# Substitutions in a minibinder against MepS

The target is the NlpC/P60 domain of MepS, the murein DD-endopeptidase/LD-carboxypeptidase of Escherichia coli O157:H7.

Target sequence: VDVKSRIMDQYADWKGVRYRLGGSTKKGIDCSGFVQRTFREQFGLELPRSTYEQQEMGKSVSRSNLRTGDLVLFRAGSTGRHVGIYIGNNQFVHASTSSGVIISSMNEPYWKKRYNEARRVL

Starting binder: QRPATPAEERLARALLRHYYRYMYAEYLGGRVSAAERARKRRQVERDNERTDRNPALLRALQRIMEAG

Structure prediction before any mutation:
Amino acid sequence: VDVKSRIMDQYADWKGVRYRLGGSTKKGIDCSGFVQRTFREQFGLELPRSTYEQQEMGKSVSRSNLRTGDLVLFRAGSTGRHVGIYIGNNQFVHASTSSGVIISSMNEPYWKKRYNEARRVL
Amino acid sequence: QRPATPAEERLARALLRHYYRYMYAEYLGGRVSAAERARKRRQVERDNERTDRNPALLRALQRIMEAG
């Protein structure tokens, strides 16, 4: 089973679960918690809990070299980052603050303006 | 749905600071005590209870997160 299929399985199980600060369950989950659970459950890889540490994992990847499974990080607040999982075609799966677990486009102005970096952990 | 008051806007910013401090404590890991991380986590949990009871506060918090 390929990387995208595993991420899409996780999305199907979690889609629409609401965002909750510090959350890690179906009652609500935050962005780094969703990434952590996805990689643990689908790939057997334990990523750290916070976006601060997740942004240091693996190797840096340029936007033009993104592959499915890469972590994509966006500016959030004054010092934080929002994290999602790239699934190809400029799309990423993430726990959105206002919409819960959804697929969003990196080409939407909001996300394009805030794009920061990507990390490859697989 | 009513807009948040100025006091609620200020409170939302404070709750967001609690959240980022907790996330940073998680990042520090063993460099801070488990008790300190747990205390910060419990503060975020208490904050969530406040936003559970106050939708305008929750919406303000979400807008501030998305604006930054």

All structures and effects on binding are computed rather than measured, and reflect how a structure prediction model judges the interface.

## Design 1: D52Q, M65Y and G68H

The binder's D52, on helix 2, forms salt bridges with target R18 and R20. Its M65, on helix 3, lies against target Y19, L21 and T97, and its terminal G68 grazes target A76, G77 and R114. Together the substitutions are predicted to destabilize the complex severely, so the start remains the incumbent.

The binder cannot be placed reliably. Lost charge pairing or crowding by the tyrosine could be responsible.

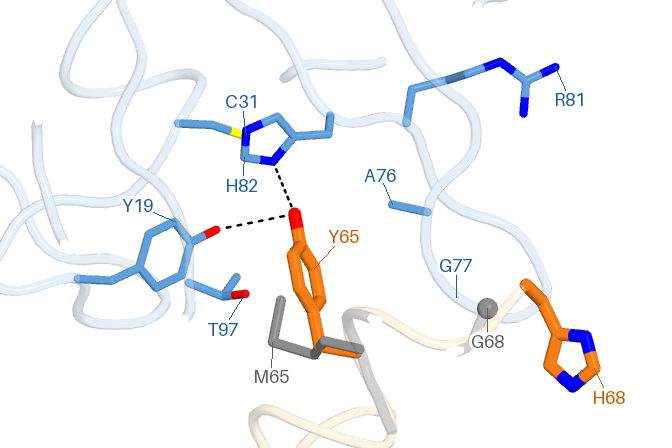
M65Y and G68H near target Y19, A76, G77 and T97, with old side chains gray, new ones orange and target residues blue. Dashes in these pictures mark polar contacts in a single prediction; the text follows the consensus of the predictions, so the two can differ.

## Design 2: M23L and E66Y

M23, on binder helix 1, touches target S50 and Y52, while E66, on helix 3, hydrogen-bonds to target T97, S98 and Y110. The pair is predicted to destabilize the complex and is dropped.

Leucine keeps methionine's partners, but tyrosine loses the T97 bond despite contacting target S98, Y110 and R114. Binder D52 also loses its bridge to target R18, and these polar losses may outweigh the gains.

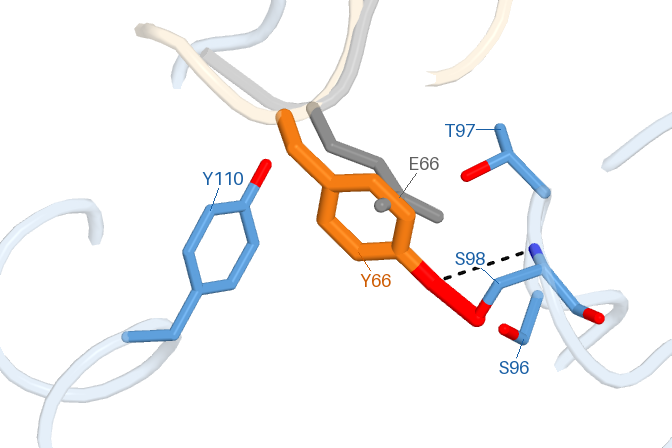
E66Y beside target S96, T97, S98 and Y110.

## Design 3: Y20V and G68Q

Y20, on binder helix 1, only brushes target Y52 and A76, and G68 is similarly peripheral. This design is predicted to stabilize the complex and becomes the incumbent.

Valine meets target T79, while glutamine makes glancing contacts. Binder L16 and Y19 now reach target S78, suggesting that a smaller residue 20 lets the helix settle against this loop, although neither substitution is tested alone.

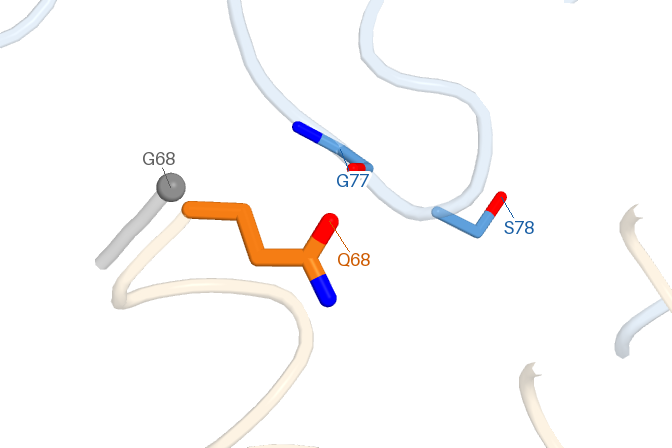
G68Q beside target G77 and S78.

## Design 4: L16V and L61V

Binder L16, on helix 1, rests on target S78, and L61, on helix 3, on target L21. Shortening both is predicted to destabilize the complex, and the leucines stay.

V61 still reaches target L21, but V16 scarcely meets S78, and binder Y19 loses target S78 and T79. A looser fit along that loop is a plausible cause.

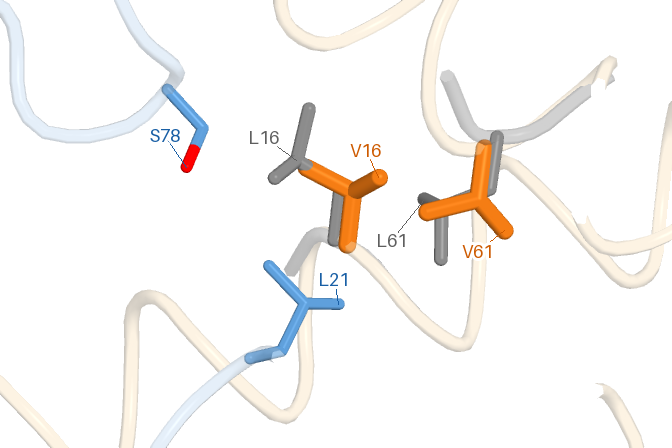
L61V and L16V with target L21 and S78.

## Design 5: Y24I

Y24, on binder helix 1, leans on target Y52. With isoleucine, predicted stability is essentially unchanged, and the incumbent stands. The Y52 contact persists, so it apparently needs no aromatic partner here.

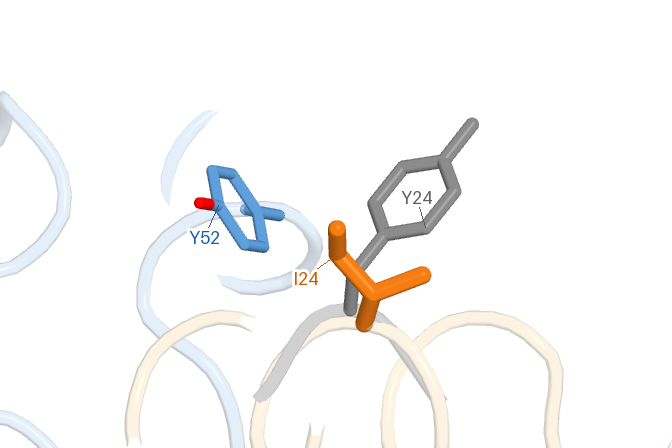
Y24I against target Y52.

## Design 6: Y19V, E26Y and L61Y

Binder Y19, on helix 1, touches target L21, G22, S78 and T79 and hydrogen-bonds to D30. Binder E26 and L61 contact target R49 and L21, respectively. The prediction is a strongly destabilized complex, and nothing carries forward.

No dependable pose emerges. Removing the well-connected Y19 is a reasonable suspect, but either new tyrosine might also crowd the interface.

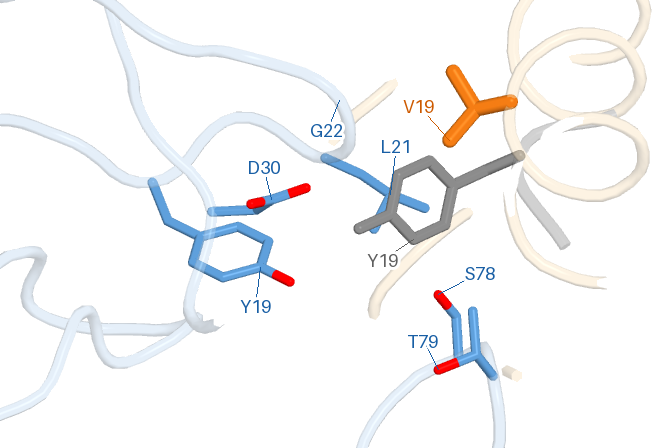
Binder Y19V among target L21, G22, D30, S78 and T79.

## Design 7: E26L, Y27R and L58Q

On binder helix 1, E26 lies against target R49, while Y27 touches target Y52 and E53 and hydrogen-bonds to E56. L58, on helix 3, has no consistent target partner. The combination is predicted to stabilize the complex slightly and takes over as incumbent.

Leucine retains R49, arginine retains Y52 and E53 while forming a salt bridge with E56, and glutamine stays off the interface. The small gain cannot be assigned to any one of them.

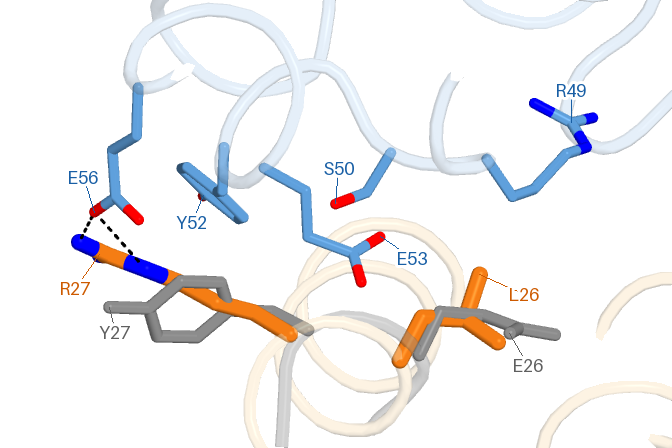
Y27R and E26L with target R49, Y52, E53 and E56.

## Design 8: L16V, M23Q and R27Y

Binder L16 contacts target S78, M23 sits against target S50, Y52 and T79, and R27 pairs with target E56. These substitutions leave predicted stability about level and are not kept.

Valine and glutamine preserve their predecessors' contacts, glutamine adds a hydrogen bond to the target T51 backbone, and tyrosine hydrogen-bonds to E56. The changes may be individually mild or may cancel.

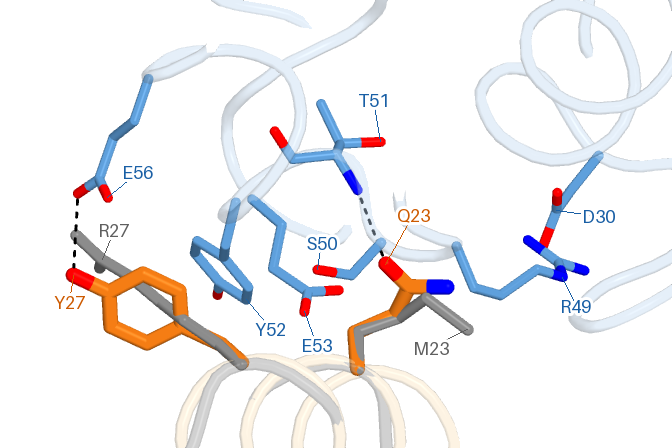
M23Q and R27Y near target S50, T51, Y52 and E56.

## Design 9: V20A

In the incumbent, V20 only skims target Y52, S78 and T79. Alanine has little predicted effect on the complex, so valine stays. The methyl group still grazes Y52 and T79, suggesting that valine's extra carbons contribute little.

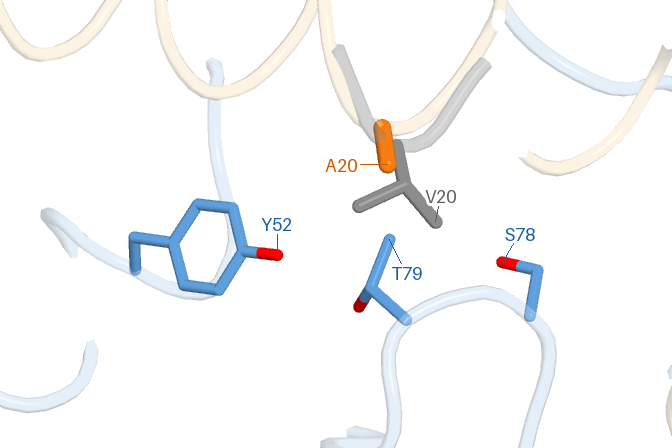
V20A near target Y52, S78 and T79.

## Design 10: R27A

Binder R27 lies across target Y52 and E53 and forms a salt bridge with E56. Truncating it is predicted to stabilize the complex, giving a new incumbent.

Alanine keeps the Y52 and E53 contacts without the bridge. Perhaps that ion pair does not repay the cost of desolvating and ordering a long, charged side chain.

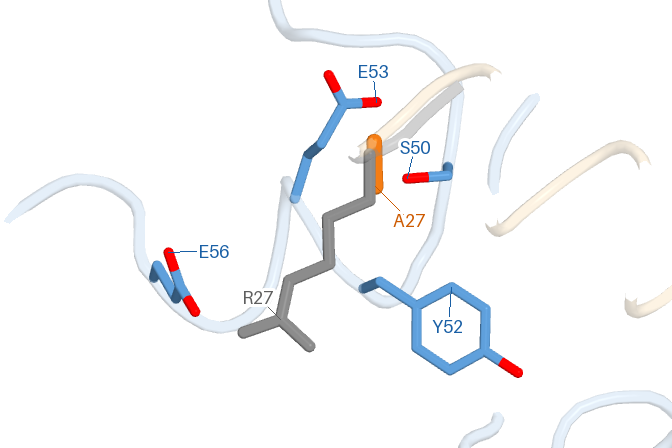
R27A beside target Y52, E53 and E56.

## Design 11: Y24I, Q58L and L61V

Binder Y24 touches target Y52, Q58 has no lasting target contact, and L61 touches target L21. The set is predicted to stabilize the complex and is carried forward.

Isoleucine holds Y52, and leucine remains off the interface. Valine largely withdraws from target L21, which binder L16 and V44 now contact. Since Y24I alone is neutral in an earlier background, the gain may reflect repacking around L21 or better support within the binder.

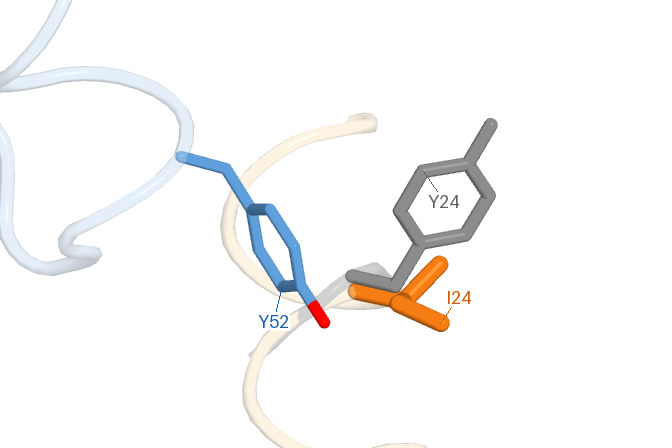
Y24I next to target Y52.

## Design 12: L26E, A27R and R46E

Binder L26 meets target R49, and A27 meets target Y52 and E53, whereas R46, on helix 2, makes no persistent target contact. The changes are predicted to destabilize the complex, and the incumbent holds.

E26 keeps R49, E46 stays uninvolved, and R27 restores the bridge to target E56. Binder Q68 loses a hydrogen bond to target S78. The result fits a penalty for arginine at 27, though the glutamates may contribute.

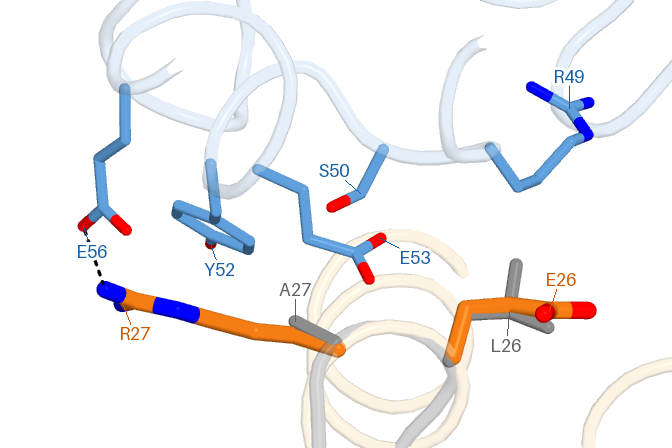
A27R and L26E with target R49, Y52, E53 and E56.

## Design 13: Y19F

Binder Y19 rests on target L21 and G22 and hydrogen-bonds to D30. Removing its hydroxyl is predicted to destabilize the complex, so tyrosine is retained.

Phenylalanine touches those same residues but cannot donate a hydrogen bond to the aspartate, which probably explains the loss. The bond from binder Q68 to target S78 also disappears.

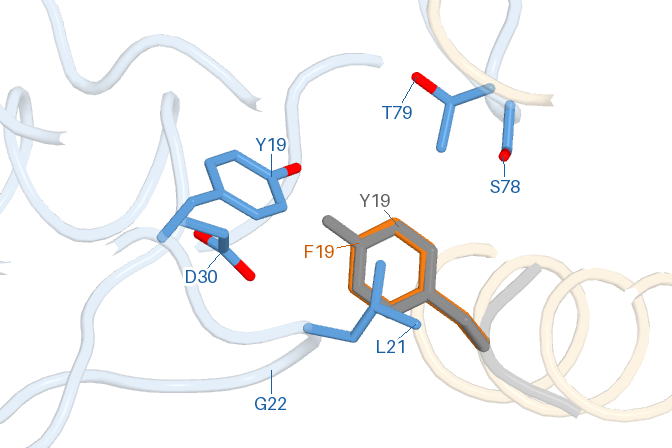
Binder Y19F with target L21, G22 and D30.

## Design 14: L16V, A27K and I64L

Binder L16 now touches target L21, A27 touches target Y52 and E53, and I64, on helix 3, has no regular target partner. This design is predicted to destabilize the complex and is set aside.

Valine gives up L21 and only brushes target T79. Lysine bridges to target E56, but may carry the same cost as arginine. Either change could matter, and I64L cannot be excluded.

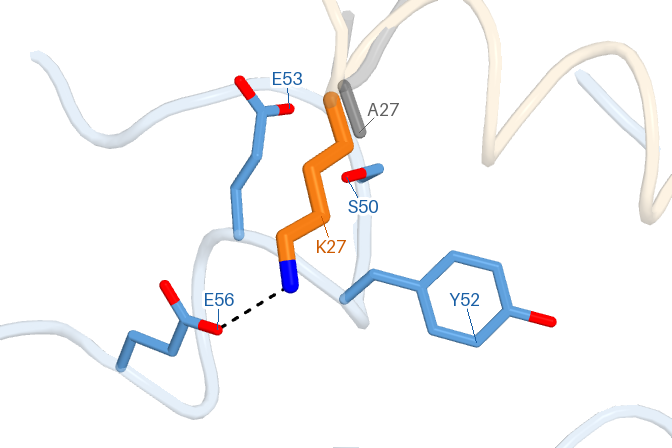
A27K beside target Y52, E53 and E56.

## Design 15: V20E and Q62F

Binder V20 contacts target S78, and Q62, on helix 3, hydrogen-bonds to the target T97 backbone. Predicted stability hardly moves, and the incumbent is kept.

Glutamate still meets S78, while phenylalanine lies against target Y19 and T97. New packing may offset the lost hydrogen bonds, which include ones from binder E66 and Q68.

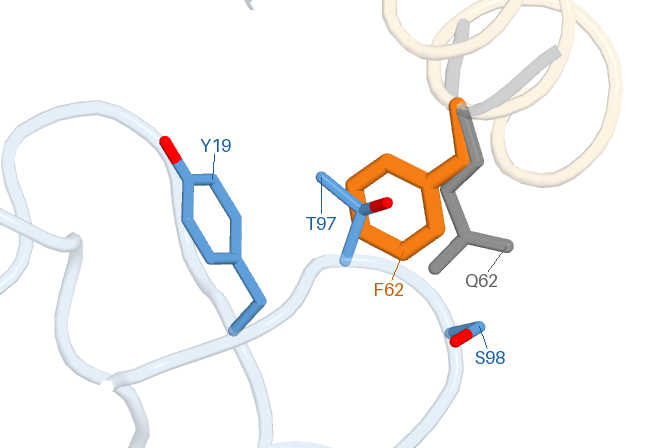
Q62F near target Y19, T97 and S98.

## The best design and what the target wants

Design 11 ranks highest, with a complex predicted to be far more stable than the starting one. It carries Y20V, Y24I, E26L, Y27A, L61V and G68Q.

Final binder: QRPATPAEERLARALLRHYVRYMIALALGGRVSAAERARKRRQVERDNERTDRNPALLRAVQRIMEAQ

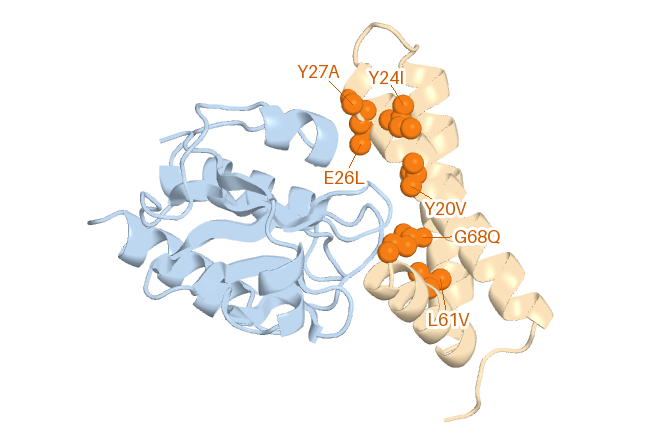
The final complex, with the target pale blue, the binder pale orange and side chains that differ from the start as orange spheres.

The clearest predicted preferences are tyrosine at binder position 19, hydrogen-bonding to target D30, and alanine over arginine at 27, beside target Y52 and E53. Around them, the favored design sets hydrophobic L16, V44 and M65 against target L21, M23 and I24 against target Y52, and L26 against target R49. Its polar anchors are N48 to the target L21 backbone, D52 to target R18 and R20, E66 to target S98, and Q68 to target S78, although none is tested alone. Binder positions 20, 24 and 62 appear more permissive.

The predictions argue against removing the hydroxyl at 19 or placing a long basic residue at 27 to reach target E56. With less certainty, because the substitutions come in groups, they also disfavor neutralizing D52 and introducing tyrosines at 26, 61, 65 or 66.